The target is a DUF4351 domain-containing protein from Cyanophyceae, and the sequence used here may be one domain of it. Its site is a helical surface where hydrophobic side chains lie between basic and acidic ones. All structures and outcomes below are model predictions, and none is an experimental result.

Target sequence: MRESVIYQDIRESGKAQGREEGRREEAVSLILRLLNRRLGEISSTLSQQIQELSLEQLETLGEALLDFTSLTDLTTWLSEIET

Starting design, a 94-residue minibinder: DKKARKKRHFDFLRRIAKRFYKRAKKLVKDPKFQKYLKKVFELFTKAKEPTRKARRKIRKQLRKFAKYIRKAPEKHKRKYRRYVFVFLEVLADS

Modelled complex:
């Protein structure tokens, strides 16, 4: 009984992590597409930084990027969330 | 799987569209601009599933909005036209 509850808890945690990672990965894909439209092709280094962001940070970036006019706006934004 | 990915993509776009709506509503007071903006936002909120029909309705309304903004003389209204085109492109791929 106790082991069955632990096993079910592990399974539920794994499913929740998979769904959350799926949402985050889809958000990354969308954000990179939006950035490409606004700023043109971005470097692999910047792309990597964006891929490391949380879902909440990606949502915040999605709104902020609509005002970006240059790559400097993106790098500034990224440096401000890195502490 | 693929259906779940499309829903997650659409839900993320909807959240960004809500933020866009709130900001644009505060910055542009033109009543006609407000009417187009509200209609787009309503279509995003009413669409529970990213069906082809729902996406087509949203794209159609975004095209009307973009056409209106293109004729607007003000610089900041023209930048919102560019944002609308970004949403149109993303919806076409989803």
């Amino acid at each position: 009984m106790r082991e069955s509850v632990i096993y079910q808890d592990i399974r539920e945690s794994g499913k929740a992590q998979g769904r959350e990672e799926g949402r985050r990965e889809e958000a990354v894909s969308l954000i990179l597409r939006l950035l490409n439209r606004r700023l043109g092709e971005i470097s692999s280094t910047l792309s990597q930084q964006i891929q490391e962001l949380s879902l909440e940070q990606l949502e915040t970036l999605g709104e902020a990027l609509l005002d970006f006019t240059s790559l400097t706006d993106l790098t500034t934004w990224l440096s401000e969330i890195e502490t | 799987d693929k259906k779940a990915r499309k829903k997650r993509h659409f839900d993320f776009l909807r959240r960004i569209a809500k933020r866009f709506y709130k900001r644009a509503k505060k910055l542009v007071k033109d009543p006609k601009f407000q009417k187009y903006l509200k209609k787009v936002f309503e279509l995003f909120t009413k669409a529970k599933e990213p069906t082809r029909k729902a996406r087509r309705k949203i794209r159609k309304q975004l095209r009307k909005f973009a056409k209106y903004i293109r004729k607007a003389p003000e610089k900041h209204k023209r930048k919102y036209r560019r944002y609308v085109f970004v949403f149109l492109e993303v919806l076409a791929d989803s």

One stretch of the target site runs from R23 to R38, with A27, L30, I31 and L34 flanked by E26, R33 and R37. The other runs from L55 to D67, with L58, G62 and L66 among acidic residues such as E59, E63 and D67. The starting design, which has no reliable placement on the target, is the first lead. Each variant is built on the current lead and compared with it, and every swap is in the binder.

As a result of F12L+K79Q+E89D, predicted affinity decreases. The swaps shrink a hydrophobic side chain in helix 1, and remove a positive charge and shorten an acid in helix 4. Neither design docks convincingly, so contacts cannot explain the difference, and the starting design stays the lead.

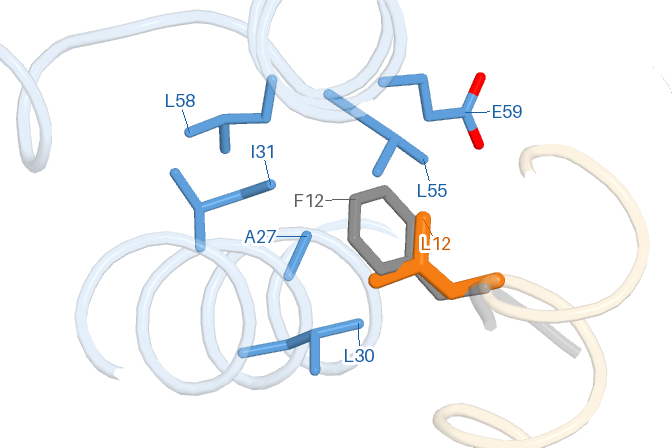
F12L beside target A27, L30, I31, L55, L58 and E59, with the old side chain gray, the new one orange and target residues blue. The close-ups each come from a single predicted structure, whose polar contacts are dashed; the text counts only contacts that most of the models share.

According to the prediction, R15A+R23M+V90M makes the binder far better at holding the target. A well-defined pose appears. In helix 1, binder A15 rests against target E59, while binder M23 only grazes target E63. In helix 4, binder M90 lies against target L30 and L34. Methionine may reach these leucines where valine is too short, and removing the arginines may relieve crowding, but no swap can be credited alone. All three are carried forward as the current lead.

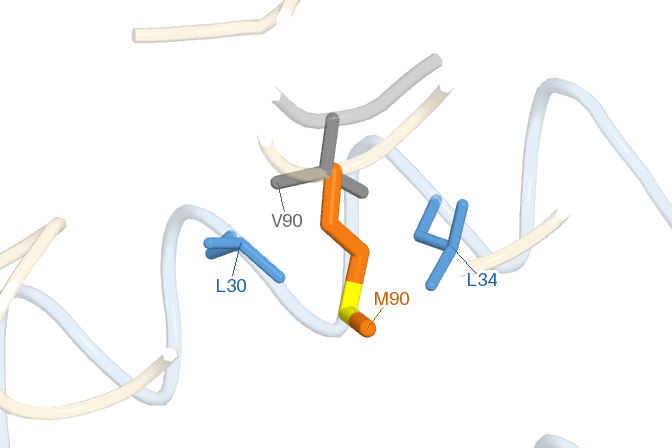
V90M with target L30 and L34, the old binder laid onto the new pose.

With H9R+I16F, predicted binding deteriorates sharply relative to the current lead. Both positions are in helix 1, where binder H9 contacts target E26 and L30 and binder I16 covers target G62. The variant has no dependable pose. Glycine lets a neighboring helix approach closely, so a phenyl ring may be too bulky there, although the arginine could also be responsible.

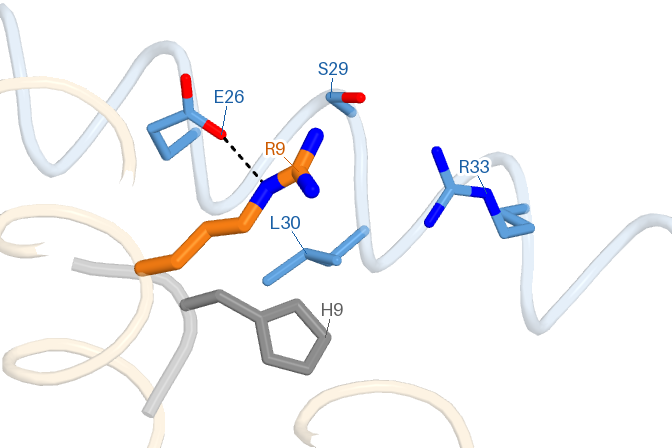
H9R with target E26, S29, L30 and R33.

It seems from the model that M23K+K79N is highly unfavorable to binding. In the lead, binder M23 and K79 only brush target E63 and D67, respectively, yet the variant no longer docks reliably. Such marginal contacts do not explain a loss this large.

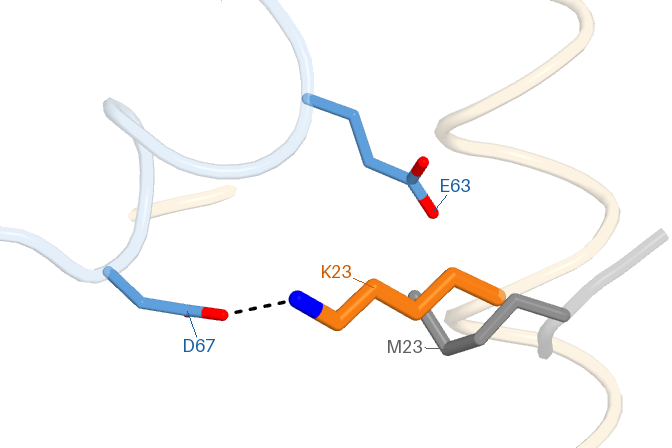
M23K with target E63 and D67.

L13N+Y83F+E89I, when placed in the current lead, shifts predicted binding far in the unfavorable direction. In helix 4 of the lead, binder Y83 lies against target L66 and D67 and hydrogen bonds to D67. Binder E89 contacts target L34 and forms salt bridges with target R37 and R38. The variant adopts a different pose, with F83 against target I10 and I89 against target S4, E26 and L30. The faint contact of binder L13 with target L30 also disappears. Removing the hydroxyl and the carboxylate plausibly takes away polar anchors that orient helix 4.

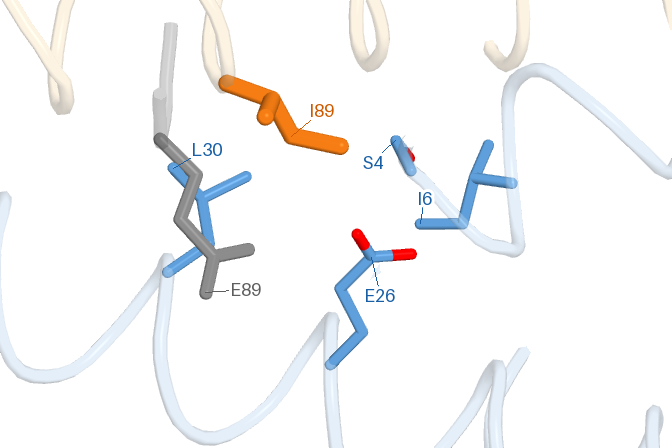
E89I with target S4, I6, E26 and L30, the old binder laid onto the new pose.

As a result of F12M+R19Y+D93E, computed affinity decreases steeply. In the lead, binder F12 sits among target A27, L30, I31, L58 and E59, spanning both stretches of the site. Binder R19 forms salt bridges with target E59 and E63, and binder D93 with target R33 and R37. The variant cannot be placed with confidence. Methionine lacks the ring's broad surface, tyrosine has no positive charge, and glutamate holds its carboxylate farther out, so any of them could contribute.

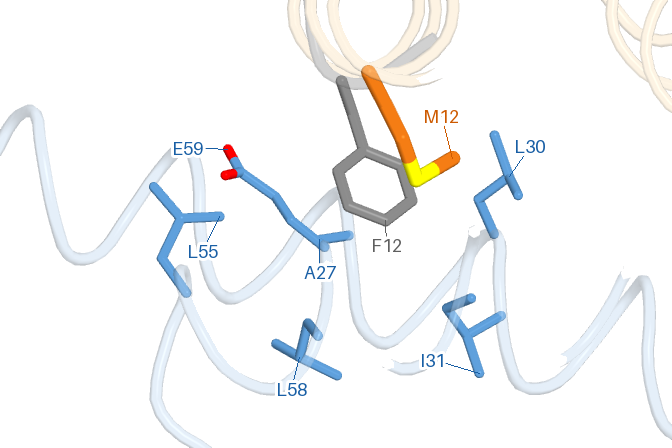
F12M with target A27, L30, I31, L55, L58 and E59, the variant laid onto the earlier design's pose.

According to the prediction, R8E+L13Q+E89M makes the binder much worse at holding the target. Binder R8, in helix 1, lies along target G22, R23 and E26 and hydrogen bonds to the G22 backbone. The swaps reverse its charge, make the lightly engaged binder position 13 polar, and leave position 89 unable to pair with target R37 and R38. No stable pose remains, which again suggests a role for the acid at 89 without isolating it.

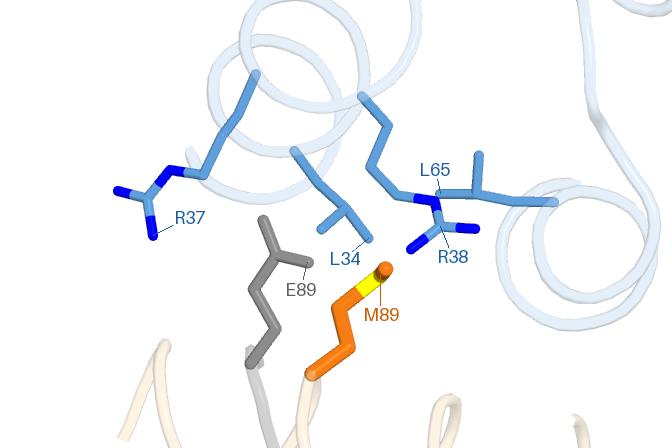
E89M with target L34, R37, R38 and L65, the variant laid onto the earlier design's pose.

With F12M+E89W, modelled binding deteriorates greatly against the current lead. The binder moves to another pose. Its M12 meets target E3 instead of the hydrophobic cluster around L30, and its W89 meets target I6 and L30 instead of the arginines. Added hydrophobic bulk appears to be a poor substitute for the original ring and charge pairing.

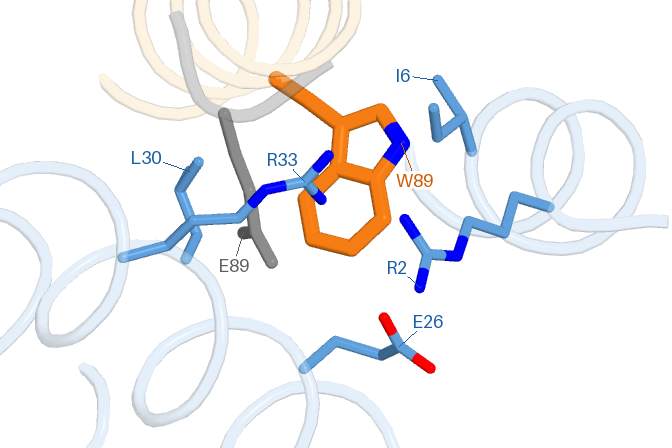
E89W with target R2, I6, E26, L30 and R33, the old binder laid onto the new pose.

The model suggests that R19K+D93N is strongly unfavorable to binding, and the pose becomes uncertain. Lysine keeps the charge facing target E59 and E63 but lacks arginine's reach and broad hydrogen-bonding group. Asparagine keeps the shape facing target R33 and R37 but lacks the charge. Even these conservative swaps may weaken salt bridges at opposite edges of the site.

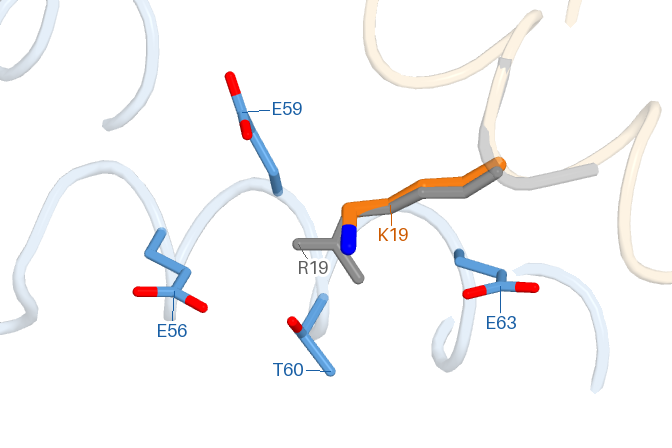
R19K with target E56, E59, T60 and E63.

R5Y+R82P+Y83D, when placed in the current lead, gives a large unfavorable shift in predicted binding. In the lead, binder R5 touches target E26. Binder R82, though close to the like charge of target R38, hydrogen bonds to the target L66 backbone and forms a salt bridge with target D67. The variant has no settled placement. Proline cannot make those bonds and may distort helix 4, while aspartate at 83 would put a negative charge beside target D67.

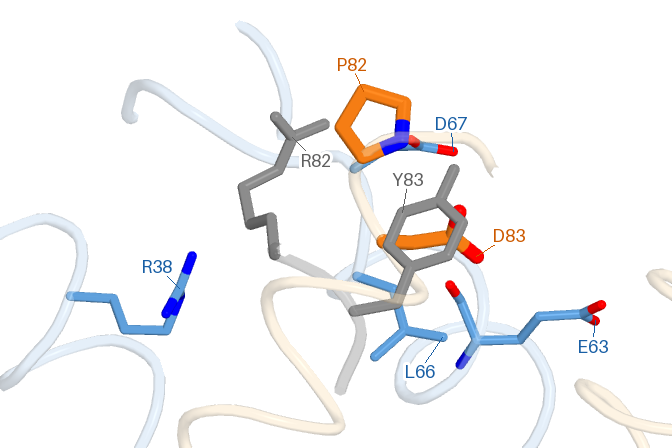
Y83D and R82P with target R38, E63, L66 and D67, the variant laid onto the earlier design's pose.

As a result of R8A+F20V, predicted affinity increases. Binder A8 gives up the hydrogen bond to target G22 but still touches target R23 and E26. Binder V20, in helix 1, only skims target E63 and L66, whereas F20 lay against L66. Binder H9 gains a hydrogen bond to target E26. Meanwhile, binder R19 loses its salt bridge with target E59, binder F87 its contact with target L66, and binder D93 its contact with target R33. The contacts alone do not explain the gain, though smaller side chains may let helix 1 seat more comfortably. Both swaps are carried forward into the current lead.

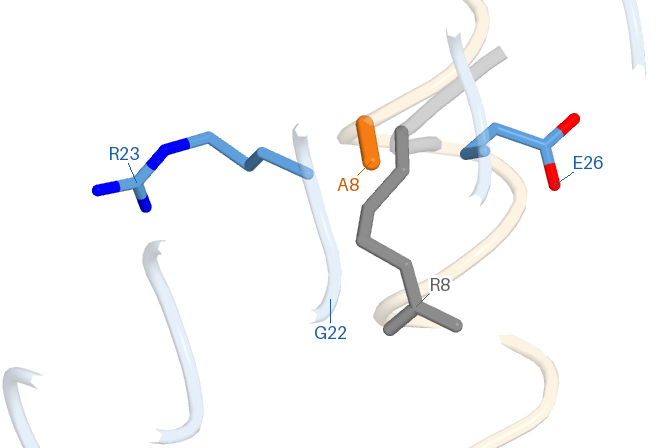
R8A with target G22, R23 and E26.

According to the prediction, H9R+R78E+K79A makes the binder far worse at holding the target. Binder R9 keeps the contacts with target E26 and L30 and replaces the hydrogen bond to E26 with a salt bridge. In helix 4, position 78 makes no lasting contact before or after, and A79 loses the light touch on target D67. Elsewhere, binder F12, R19 and R82 gain interactions with target L55, E63 and L66, respectively, while binder D93 leaves target L30. These changes do not readily explain the loss, although reduced positive charge near target D67 may contribute.

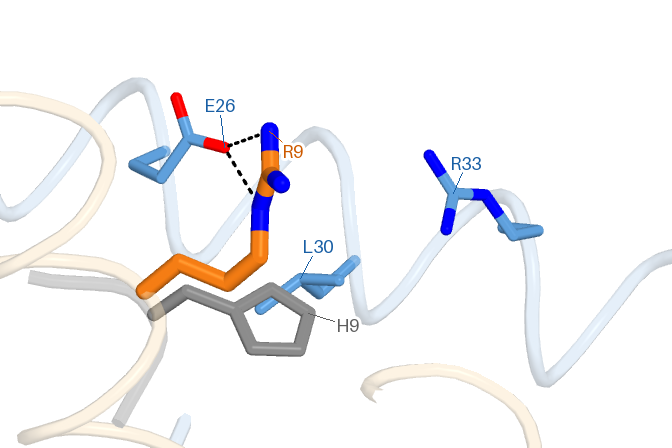
H9R with target E26, L30 and R33.

With F12I+M90V, predicted binding deteriorates severely relative to the current lead. Binder F12 and M90 both contact target L30, with F12 extending to target I31 and L58 and M90 to target L34. No trustworthy pose survives the swaps. The smaller, beta-branched replacements probably leave this hydrophobic center underfilled.

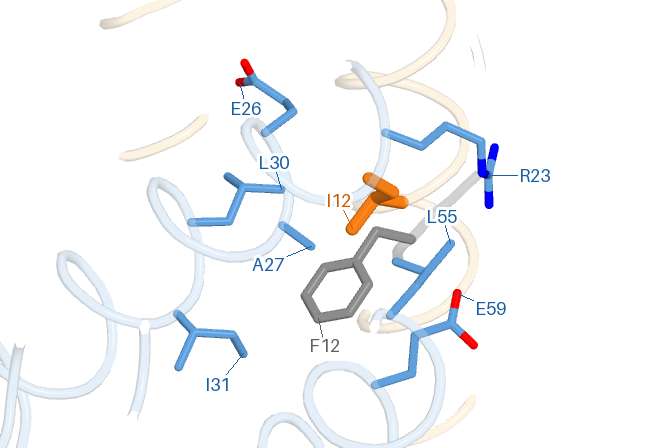
F12I with target R23, E26, A27, L30, I31, L55 and E59.

It appears from the model that A15R+L27K+K79A is very unfavorable to binding. Binder A15 sits against target E59, binder L27 in helix 1 has no persistent target contact, and binder K79 just reaches target D67. The variant fails to dock reliably. Restoring the starting arginine at 15 may crowd a close approach, though the other swaps could matter too.

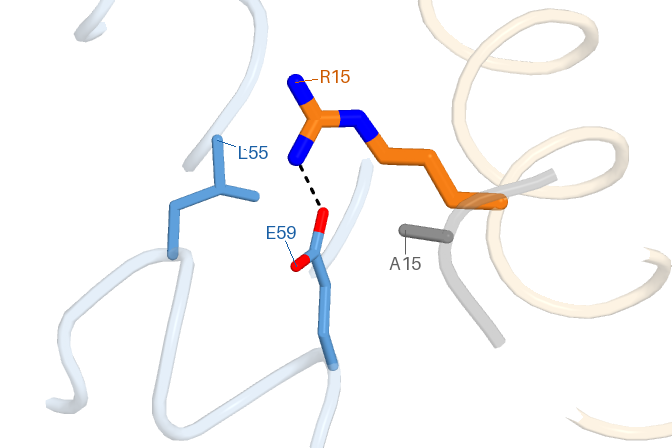
A15R with target L55 and E59.

A8D+A15R, when placed in the current lead, shifts computed binding strongly for the worse. Both new side chains keep the alanines' contacts and add salt bridges, binder D8 with target R23 and binder R15 with target E59. Binder R19 regains its bridge to target E59, and binder F12 and V20 gain packing with target L55 and L66, respectively. However, binder Y83 loses its hydrogen bond and packing with target D67, and binder D93 loses target L30. One interpretation is that the larger residues on helix 1 disturb the seating of helix 4, at a cost the new charge pairs do not repay.

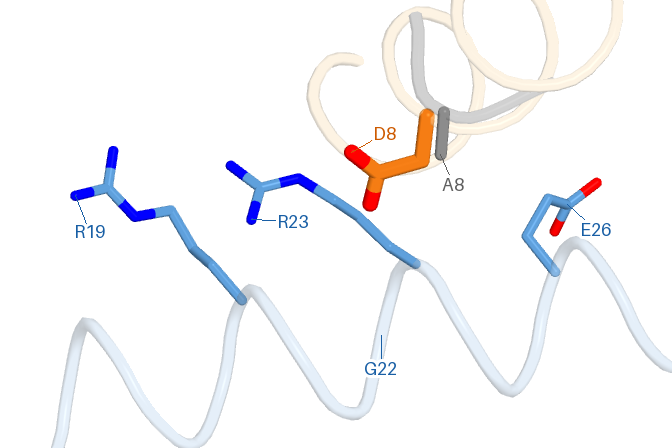
A8D with target R19, G22, R23 and E26.

As a result of R5K+F12I+R82K, modelled affinity falls steeply, and the placement becomes unreliable. Binder R5 is only marginally in contact with target E26, so the other swaps are likelier causes. Isoleucine offers less surface to the target's hydrophobic cluster, and lysine may not reach both the target L66 backbone and D67 as binder R82 does.

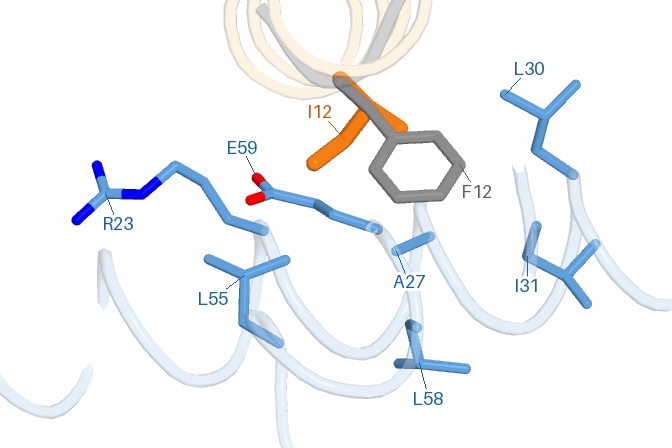
F12I with target R23, A27, L30, I31, L55, L58 and E59.

According to the prediction, A8H+H9Y+Y83H leaves the binder much worse at holding the target. The swaps add bulk at binder positions 8 and 9, beside target E26, and shorten the side chain that covers target L66 and bonds to target D67. No clear pose is found. Crowding at helix 1 and lost reach at helix 4 are both plausible reasons.

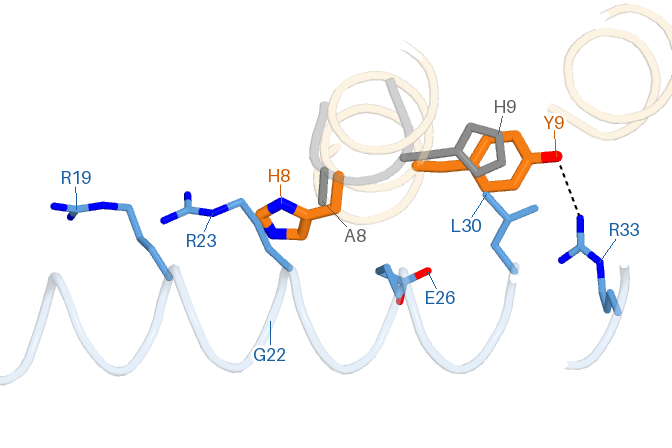
A8H and H9Y with target R19, G22, R23, E26, L30 and R33.

With F12H+A15M+Y83L, predicted binding deteriorates sharply against the current lead, and the binder again lacks a definite placement. Histidine brings polarity to the position facing target L30, I31 and L58. Methionine adds bulk against target E59, and leucine cannot hydrogen bond to target D67. Each is a possible cause.

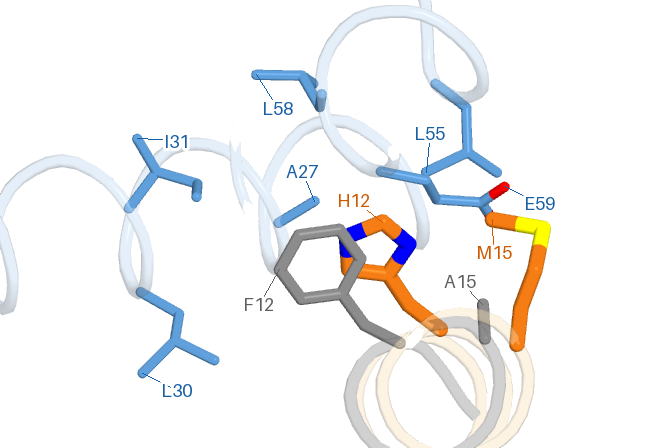
F12H and A15M with target A27, L30, I31, L55, L58 and E59, the variant laid onto the earlier design's pose.

The best design overall carries R8A+R15A+F20V+R23M+V90M. It is predicted to bind far better than the starting design, and its interface is modelled with confidence.

Final sequence: DKKARKKAHFDFLRAIAKRVYKMAKKLVKDPKFQKYLKKVFELFTKAKEPTRKARRKIRKQLRKFAKYIRKAPEKHKRKYRRYVFVFLEMLADS

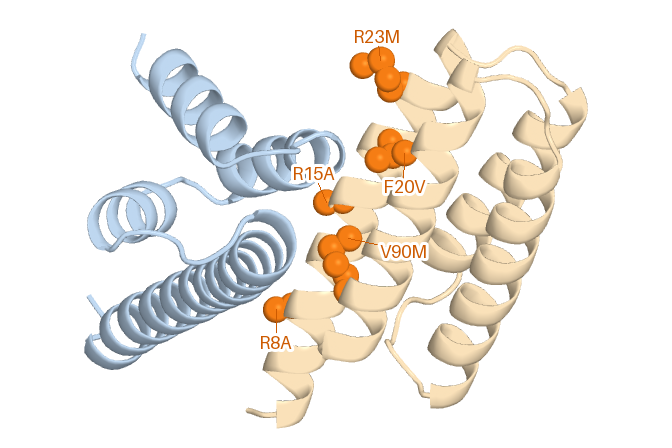
The final complex, with the target pale blue, the binder pale orange and side chains that differ from the start as orange spheres.

Because every variant combines swaps, preferences at individual positions are inferences. The predictions favor a binder whose helices 1 and 4 share a hydrophobic center. Binder F12 supplies an aromatic ring to target A27, L30, I31 and L58, and binder M90 a long nonpolar chain to target L30 and L34. Binder I16 and V86 cover target G62 and L66, respectively. Alanine is favored at binder positions 8 and 15, where helix 1 runs close to the target, together with the compact V20 and uncharged M23 at the margin.

Around that center, the predictions favor specific polar partners. Binder H9 hydrogen bonds to target E26, and binder R19 lies against target E59 and E63. Binder R82 and Y83 hold target L66 and D67. Binder E89 pairs with target R37 and R38, and binder D93 with R37. The swaps to avoid are those that replace the phenylalanine at 12, shorten 90, enlarge 8, 9, 15 or 16, remove the acids at 89 and 93, or give up arginine at 19 and 82 or tyrosine at 83. Added salt bridges do not by themselves signal stronger predicted binding to this target.